# Reading a binder interface on pimeloyl-ACP methyl ester carboxylesterase

## The surface the binder covers

The target is pimeloyl-ACP methyl ester carboxylesterase from Eubacteriales, an enzyme of the biotin pathway. The binder, a small helical protein of 83 residues, covers a mixed surface. On the target, a helix carrying Ser158, Ser161 and Asp162 offers polar groups and a negative charge. Beside it lie the aromatic residues Tyr159, Phe163, Tyr166 and Phe168. Lys147 adds a positive charge at one edge, and Leu183, Pro245, Thr274 and Leu276 form a largely nonpolar patch at another.

The structures here are computed, and the changes in binding are a model's predictions, not observations.

Target sequence: MKEKFLNSGDMKTRVYEWGNEGKPTLICIHGLGSTSLSFLEVANFLKDEYHIFSIDLPGHGKTTEFKTDKEYEIPNLLKWLCNVIDLIEKDELYLMAHSWGGCIALHYAVNFPEKVKKILLLDGGYHVKSFEYEYFSKVDKSKLGFKPSCTLDEEIQSYESDFDGYVFSNWESFLECEKNNYLRWSDLLEVAAKDLMKKEESGEIRFAVRGRTARGAIKSMYKYPTDELFDKIDVPILLLQATLPDGWREIRELQVKKFKEETNSIVRVLEGTTHLIHWDNPWLIAKYTMEWMR

Starting binder sequence: GLYLEMKEVLKSASNTEEFFDALENIVKEYFPGDPELRRKLRRLRSSARSRRFSGGSRSSFFRFVFRLFFSLLFFRKYFYYSI

This is the structural model for those sequences.
Amino acid sequence: MKEKFLNSGDMKTRVYEWGNEGKPTLICIHGLGSTSLSFLEVANFLKDEYHIFSIDLPGHGKTTEFKTDKEYEIPNLLKWLCNVIDLIEKDELYLMAHSWGGCIALHYAVNFPEKVKKILLLDGGYHVKSFEYEYFSKVDKSKLGFKPSCTLDEEIQSYESDFDGYVFSNWESFLECEKNNYLRWSDLLEVAAKDLMKKEESGEIRFAVRGRTARGAIKSMYKYPTDELFDKIDVPILLLQATLPDGWREIRELQVKKFKEETNSIVRVLEGTTHLIHWDNPWLIAKYTMEWMR
Amino acid sequence: GLYLEMKEVLKSASNTEEFFDALENIVKEYFPGDPELRRKLRRLRSSARSRRFSGGSRSSFFRFVFRLFFSLLFFRKYFYYSI
């Protein structure tokens, strides 16, 4: 794998690259709070069949942080993404996208349908914030297992303070926490998990994504809901949905209904997976990718 | 969010029992269907009573529990309880 930096205007974008020129191009787009290395295990399985570029979003990994919340609005975010993709210099793209990255992928595909051959969505892209808030305000929270935010302001406040508060004394304590909490662990997952964090001069290990970045992302997702795009998307889509925690199956089923009806898509439910679906079963993700993107 | 509520507990608790009562209330309110978190907190509470964590100031111990437990809650919220 090769770490590269692409410059466009005031933005420096980190991209990880796997595979060889001449293979079909696969662009990977991570979700909020993650990095381009969230695809490390999947890319390792796919590198012989695809030329893979995994991109750090603004304010994530080693990519330049946007200065204002407005820059995370879809028109501005897409302008940045187009500049990055143009620098990769590929005419036809497959997209793999996780969570918020799925929303970005759908917005991109609507605006540049001639560039995008197929999309693989990893537990994301079809969610609508306003629907979630209404559902969560009415549901029995004990069935969910967690008390979710029911308003935009609550969600922003939560993300902003929690992301800025995610700090460890050293790498050992961070890794012990992560190893004990993921469904599985590997040497490659250790590399990917460490990439989520930044070592300060003090020696402390903090979440690399700042609370203000999360605020911008969440405001953007709310302002630009993807369900307004579904009847405009002709690009074939495979959606892989997580199932855990069990109490969240209902909201996944309710939200995906319009997506199924209005897009050219296949939806598969992957039993025993969490929202980090590609970390839970990278082999199966890679298998479905090769089957889908032939 | 969780960080600010836990930080308030760290600042306001005057003794070990108040500290763990407040943490237990946070878990009950925000993770009502997660008995594993409640069990982990009860085990830490039991260890504190037996003085397994005695060796520094009470403030130092509360900061240790804060960091350990906030990290666990952060993971559950942002990685497990997500869509």

In the starting design, the binder's first helix meets Asp162, its second helix reaches Lys147, and its long last helix supplies most of the aromatic contacts. Each round compares a variant with the reference, meaning the best design so far.

## The last helix, the second helix and the tail

Q: How should the variant with histidine in place of Tyr30, alanine in place of Pro32, tyrosine in place of Phe75 and leucine in place of Tyr80 be ranked against the reference in binding the target?

A: About level with the reference, by prediction, so the reference stays. On the second helix, His30 keeps the backbone pairing with target Lys147 but loses the side-chain contact. In the loop after it, Ala32 trades Ser142 and Phe146 for Gly145. On the last helix, Tyr75 keeps Asn181 and Tyr182 and adds Leu276, while Leu80 gives up Pro245, keeps Thr274 and gains a backbone hydrogen bond with His275. Gains and losses probably offset each other, though the round cannot separate them.

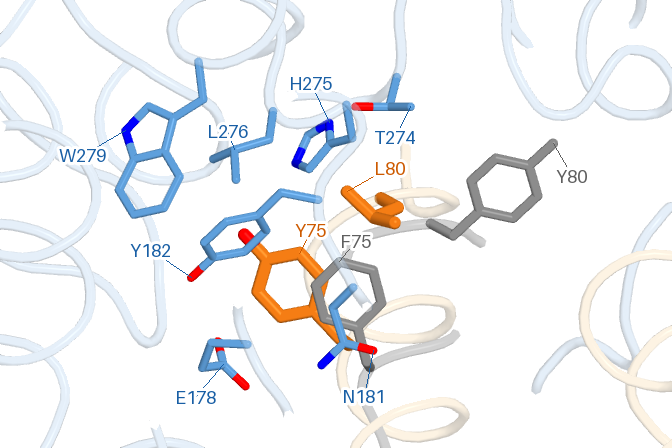
Close-up of tyrosine in place of Phe75 and leucine in place of Tyr80, with old side chains gray, new ones orange, and target residues including Asn181, Tyr182, Thr274 and Leu276 blue. Only one of the repeated predictions is pictured each time, with dashes for its possible hydrogen bonds; only those that persist from model to model count as bonds in the text.

Q: Leucine in place of Phe74, histidine in place of Phe75, isoleucine in place of Tyr78 and valine in place of Ile83: good idea or bad idea for binding?

A: Bad idea; predicted binding drops a long way, and the reference stays. Three of these residues sit on the last helix and the fourth ends the chain. Leu74 loses target Phe163 and Phe207. Ile78 loses Tyr159 and both of the old tyrosine's hydrogen bonds, to Asp162 and to the backbone of Ser158. His75 and Val83 keep most of their neighbors. The lost aromatic and polar contacts are a likely cause, but no single substitution can be blamed.

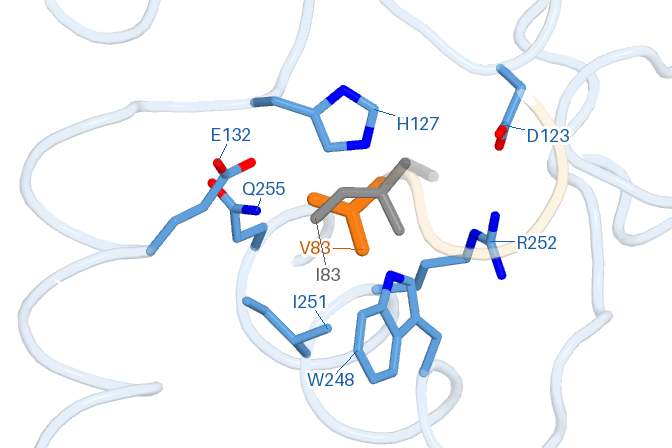
Close-up of valine in place of Ile83, with target residues including His127, Glu132, Trp248 and Ile251.

Q: Is the variant with glutamate in place of Ser46, lysine in place of Arg51, glutamate in place of Lys77 and glycine in place of Ser82 an upgrade over the reference for binding?

A: Yes, it's a predicted upgrade, and a plain one. All four substitutions are carried forward in a new reference. The contacts at these sites don't explain it. Positions 46 and 51 have no steady target contact before or after. Lys77, on the last helix, gives up a salt bridge with Asp162, a hydrogen bond to Ser158 and contact with Phe146, and Glu77 replaces none of them. Gly82 loses a backbone hydrogen bond to Arg252. Elsewhere, the binder's Gly33 gains a backbone pairing with target Gly145, and Arg67 gains a hydrogen bond to the backbone of Val167. Which substitution helps remains open.

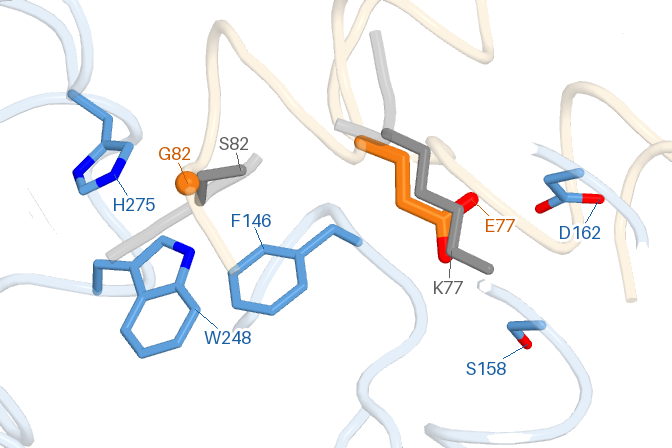
Close-up of glutamate in place of Lys77 and glycine in place of Ser82, with target residues Phe146, Ser158, Asp162, Trp248 and His275.

Q: How should the variant with threonine in place of Leu72 be ranked against the reference in binding the target?

A: Far below the reference, by prediction, so the reference stays. Residue 72 lies on the last helix, where both leucine and threonine only graze target Asn181. The visible losses are at neighboring positions: Phe79 leaves the target's Gly33, and Tyr80 leaves Leu183. Threonine is smaller and more polar than leucine, which may be what unsettles this stretch.

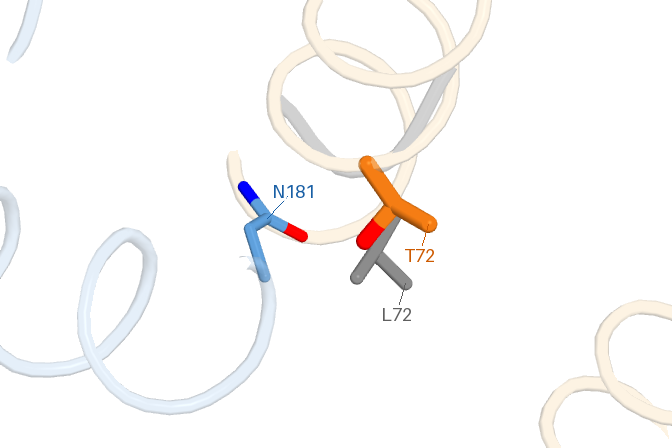
Close-up of threonine in place of Leu72, with target residue Asn181.

Q: Isoleucine in place of Leu72: good idea or bad idea for binding?

A: Neither, really. Predicted binding holds about steady, and the reference stays. Ile72 sits more firmly against Asn181 than Leu72 does. Nearby, Phe75 gains Trp279, while Ser71 loses its contact with Tyr166. Isoleucine is as large and nonpolar as leucine, which probably explains why it is tolerated here.

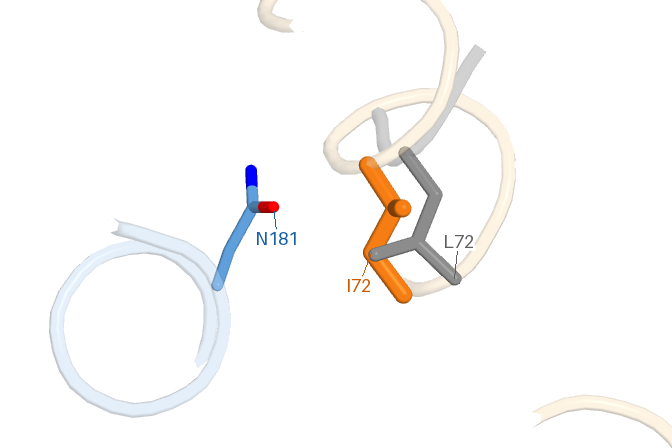
Close-up of isoleucine in place of Leu72, with target residue Asn181.

## The first helix

Q: Is tyrosine in place of Glu5 an upgrade over the reference for binding?

A: No, it's a large predicted downgrade, and the reference stays. Glu5, on the first helix, forms a salt bridge with target Lys147. Tyr5 has no steady target contact. Glu77 and Tyr78 each gain a hydrogen bond to Ser158, but these don't make up the difference. The likely reason is charge: tyrosine is neutral and cannot pair with the lysine as glutamate does.

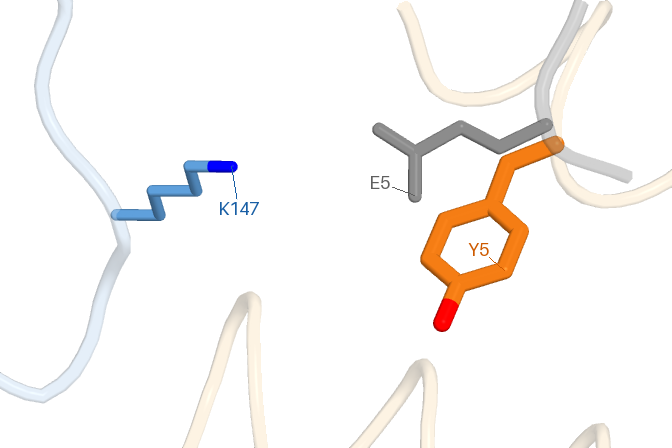
Close-up of tyrosine in place of Glu5, with target residue Lys147.

Q: How should the variant with isoleucine in place of Leu4 be ranked against the reference in binding the target?

A: About level with the reference, by prediction, so the reference stays. Residue 4 rests against target Ser161 from the first helix, and isoleucine keeps that contact. The two side chains match in size and greasiness, so a small effect is unsurprising.

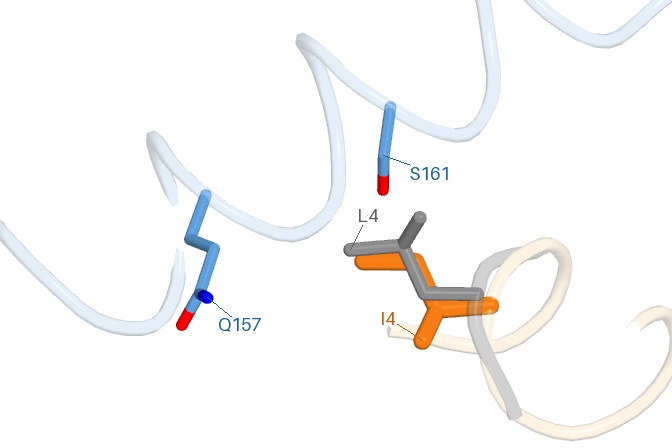
Close-up of isoleucine in place of Leu4, with target residues Gln157 and Ser161.

## The face of the last helix

Q: Glutamate in place of Ser71: good idea or bad idea for binding?

A: Bad idea; predicted binding falls far, and the reference stays. Ser71 makes hydrogen bonds to target Tyr166 and Asn181 and also touches Phe168 and Cys177. Glu71 still lies against Tyr166 and Phe168, but both hydrogen bonds and the cysteine contact are gone. The backbone pairing between the binder's Gly33 and target Gly145 disappears too. Glutamate is bulkier than serine and charged, and probably fits this close spot poorly.

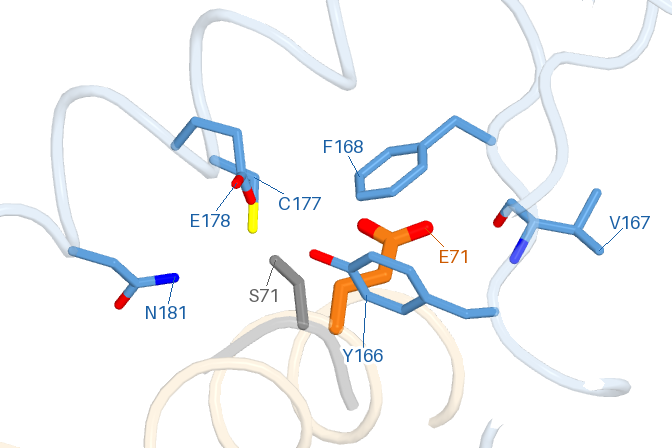
Close-up of glutamate in place of Ser71, with target residues Tyr166, Val167, Phe168, Cys177, Glu178 and Asn181.

Q: Is the variant with lysine in place of Asn25, threonine in place of Ser57, asparagine in place of Arg67 and tyrosine in place of Phe75 an upgrade over the reference for binding?

A: No, it's a large predicted downgrade, and the reference stays. Positions 25 and 57 have no steady target contact in either version. Arg67, on the last helix, loses its hydrogen bond to the backbone of Val167, since Asn67 only brushes the surface there. Tyr75 keeps Asn181 and Tyr182 but loses Leu276. Asparagine is shorter than arginine, so the lost hydrogen bond may matter, but the four substitutions are not separated.

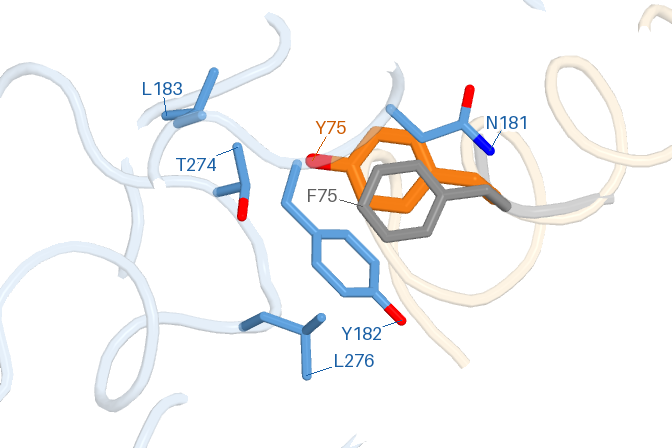
Close-up of tyrosine in place of Phe75, with target residues Asn181, Tyr182, Leu183, Thr274 and Leu276.

Q: How should the variant with asparagine in place of Glu77 be ranked against the reference in binding the target?

A: Below the reference, by a plain predicted margin, so Glu77 stays. Neither side chain has a steady target contact, so the contacts don't explain the result. Asparagine removes a negative charge, which hints that the charge at 77 is useful, but nothing in the modelled interface shows how.

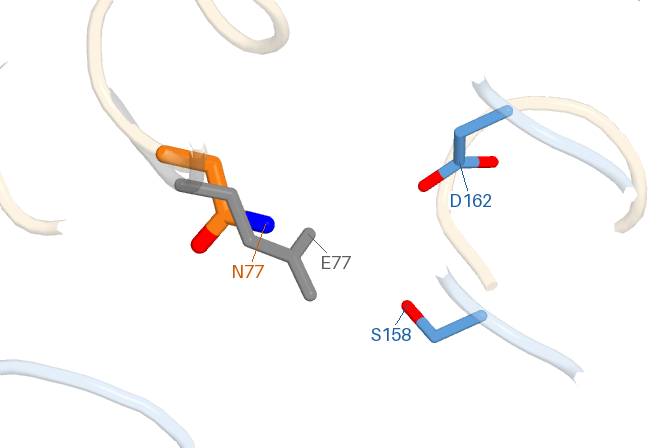
Close-up of asparagine in place of Glu77, with target residues Ser158 and Asp162.

Q: Threonine in place of Tyr80: good idea or bad idea for binding?

A: Bad idea; predicted binding drops steeply, and the reference stays. Tyr80, near the end of the last helix, lies against target Leu183 and Thr274 and shares a backbone hydrogen bond with His275. Thr80 keeps the backbone bond and Thr274 but loses Leu183. Threonine is much smaller than tyrosine, and probably leaves the nonpolar patch partly uncovered.

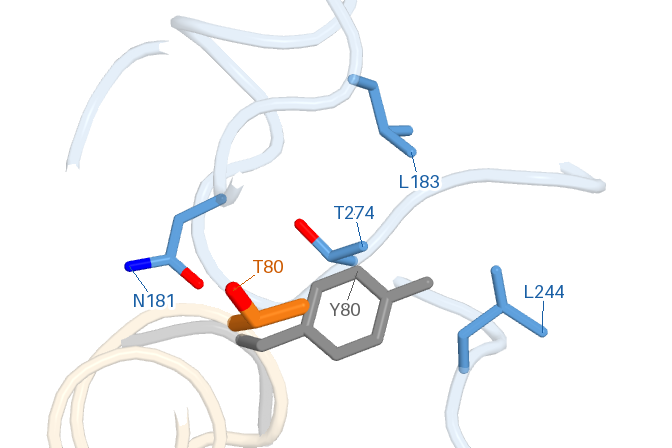
Close-up of threonine in place of Tyr80, with target residues Asn181, Leu183, Leu244 and Thr274.

## Both ends of the interface together

Q: Is the variant with phenylalanine in place of Tyr3, glutamate in place of Arg67, aspartate in place of Leu68 and methionine in place of Phe79 an upgrade over the reference for binding?

A: No, it's a large predicted downgrade, and the reference stays. Phe3, on the first helix, keeps all of Tyr3's contacts with Asp162 and Gly165. The rest lie on the last helix. Glu67 swaps the backbone of Val167 for a hydrogen bond to Ser169, Asp68 stays only lightly placed near Cys177, and Met79 keeps Leu276 but loses the target's Gly33 and Phe207. Two new negative charges and a lost aromatic ring are all plausible causes, and the round cannot choose among them.

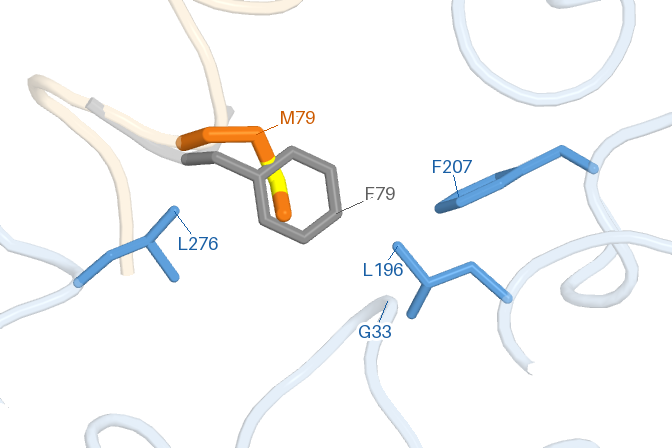
Close-up of methionine in place of Phe79, with target residues Gly33, Leu196, Phe207 and Leu276.

Q: How should the variant with proline in place of Tyr80 be ranked against the reference in binding the target?

A: Far below the reference, by prediction, so Tyr80 stays. Pro80 keeps the backbone hydrogen bond with His275 but loses both Leu183 and Thr274. Ser71 also loses its hydrogen bond to Tyr166. New contacts from Phe75, Phe79 and Tyr81 don't compensate. Proline is smaller than tyrosine and tends to disturb helices, a likely double cost here.

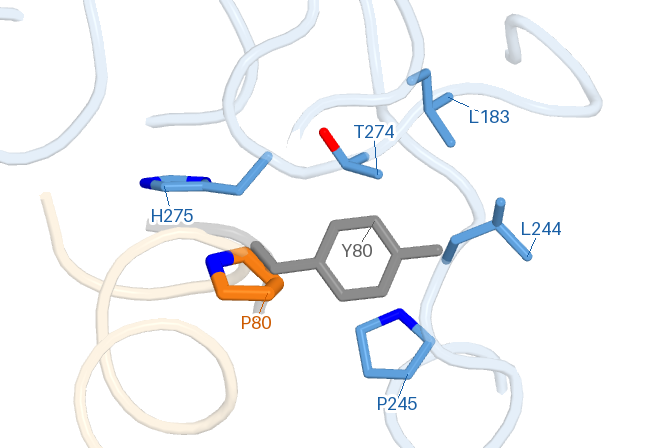
Close-up of proline in place of Tyr80, with target residues Leu183, Leu244, Pro245, Thr274 and His275.

Q: Leucine in place of Tyr3, leucine in place of Phe31, glutamate in place of Tyr78 and leucine in place of Tyr80: good idea or bad idea for binding?

A: Bad idea; predicted binding collapses, and the reference stays. The model doesn't settle on a reliable placement for this variant, so its new contacts can't be read. In the reference, Tyr3 touches Asp162 and Gly165, Phe31 meets Phe146, Tyr78 bonds to Asp162 and the backbone of Ser158, and Tyr80 covers Leu183 and Thr274. Glu78 would bring a negative charge near Asp162, a possible source of repulsion, but the four effects remain tangled.

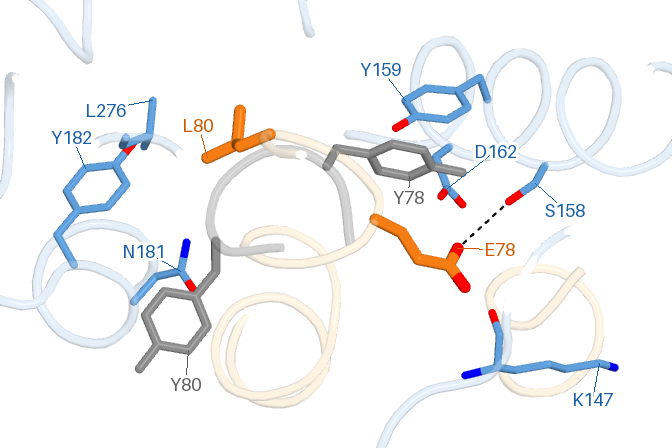
Close-up of glutamate in place of Tyr78 and leucine in place of Tyr80, with target residues including Ser158, Tyr159, Asp162 and Tyr182.

Q: Is leucine in place of Phe79 an upgrade over the reference for binding?

A: No, it's a plain predicted downgrade, and the reference stays. Phe79, on the last helix, fits against the target's Gly33, Phe207 and Leu276. Leu79 loses the first two and only skims Leu276. Tyr80 and Ile83 pick up new contacts without rescuing the variant. Leucine is nonpolar too, so the smaller size and missing ring are the likely problem.

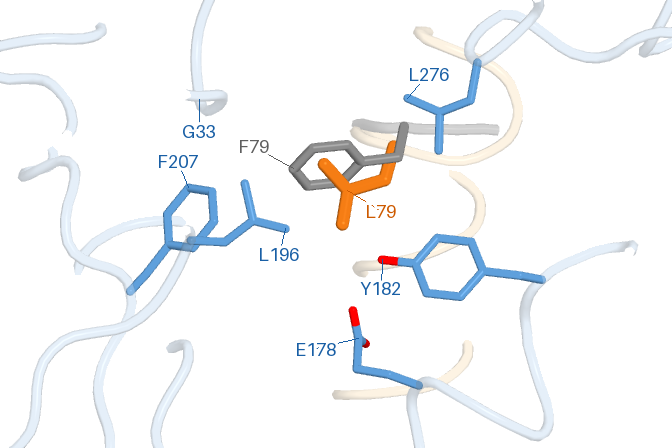
Close-up of leucine in place of Phe79, with target residues Gly33, Glu178, Tyr182, Leu196, Phe207 and Leu276.

Q: How should the variant with valine in place of Tyr3, glutamate in place of Leu4, histidine in place of Leu72 and phenylalanine in place of Ile83 be ranked against the reference in binding the target?

A: Far below the reference, by prediction, so the reference stays. Again the model finds no dependable placement, and the new contacts are unknown. The old residues include Tyr3 at Asp162 and Gly165, Leu4 at Ser161, Leu72 near Asn181 and Ile83 at Tyr159. Placing a charge at 4 and a more polar ring at 72, both nonpolar positions, may contribute, but no one substitution can be singled out.

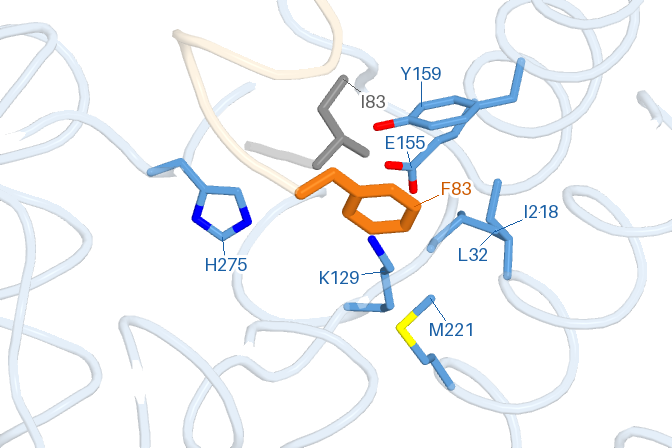
Close-up of phenylalanine in place of Ile83, with target residues including Lys129, Glu155, Tyr159 and His275.

## The first residue

Q: Serine in place of Gly1: good idea or bad idea for binding?

A: Good idea; predicted affinity rises by a plain margin, and Ser1 joins the reference. Gly1 opens the chain and rests only lightly near target Gln157, Ser158, Ser161 and Asp162. Ser1 makes hydrogen bonds to Ser161 and Asp162. Glycine has no side chain to offer, so the small polar group of serine is the likely gain.

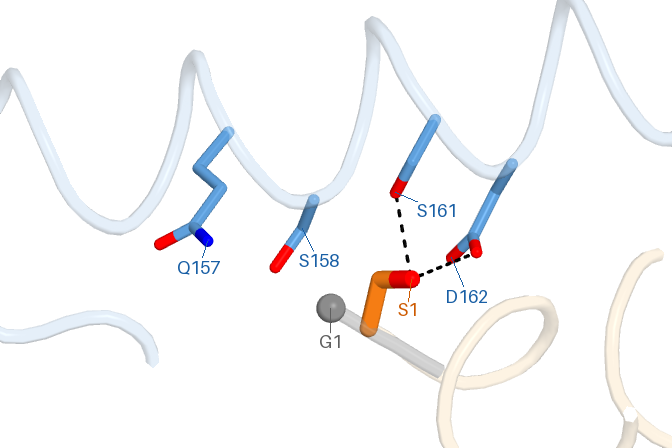
Close-up of serine in place of Gly1, with target residues Gln157, Ser158, Ser161 and Asp162.

## The complete interface

The overall best design is this last reference. It carries Ser1, Glu46, Lys51, Glu77 and Gly82, and is predicted to bind better than the starting design.

Final binder sequence: SLYLEMKEVLKSASNTEEFFDALENIVKEYFPGDPELRRKLRRLRESARSKRFSGGSRSSFFRFVFRLFFSLLFFREYFYYGI

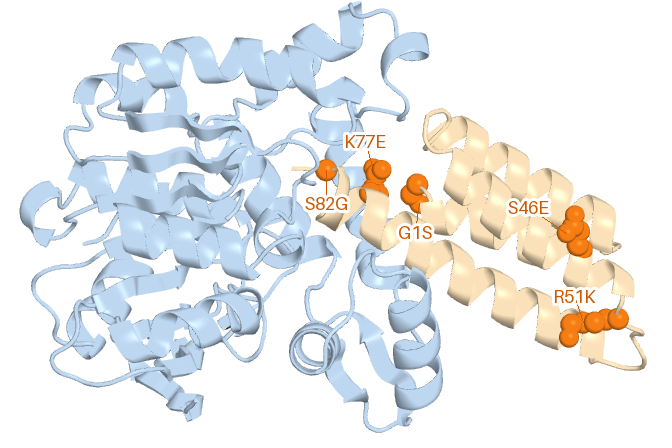
The whole final complex, with the target pale blue, the binder pale orange, and the side chains that differ from the start shown as orange spheres.

## What this target wants from a binder

The predictions favor a last helix that covers the target with large side chains. Position 79 wants phenylalanine: leucine alone costs predicted binding. Position 80 wants bulk, and tyrosine serves well. Threonine and proline each fail there alone, while leucine appears once in a level group and once in a failing one. Position 72 favors a nonpolar side chain, either leucine or isoleucine, over threonine. Position 71 favors small, polar serine over glutamate.

Around the target's Ser161 and Asp162, the predictions favor serine at position 1 and a nonpolar residue, leucine or isoleucine, at position 4. Near Lys147, they favor a negative charge at position 5. Glutamate at 77 is favored over asparagine, for reasons the contacts don't show.

Other advice is less certain. Phe74, Tyr78 and Arg67 make contacts that look worth keeping, but they change only within failing groups. The main things to avoid are shrinking the side chains at 79 and 80, putting proline at 80, and placing a charge at 71.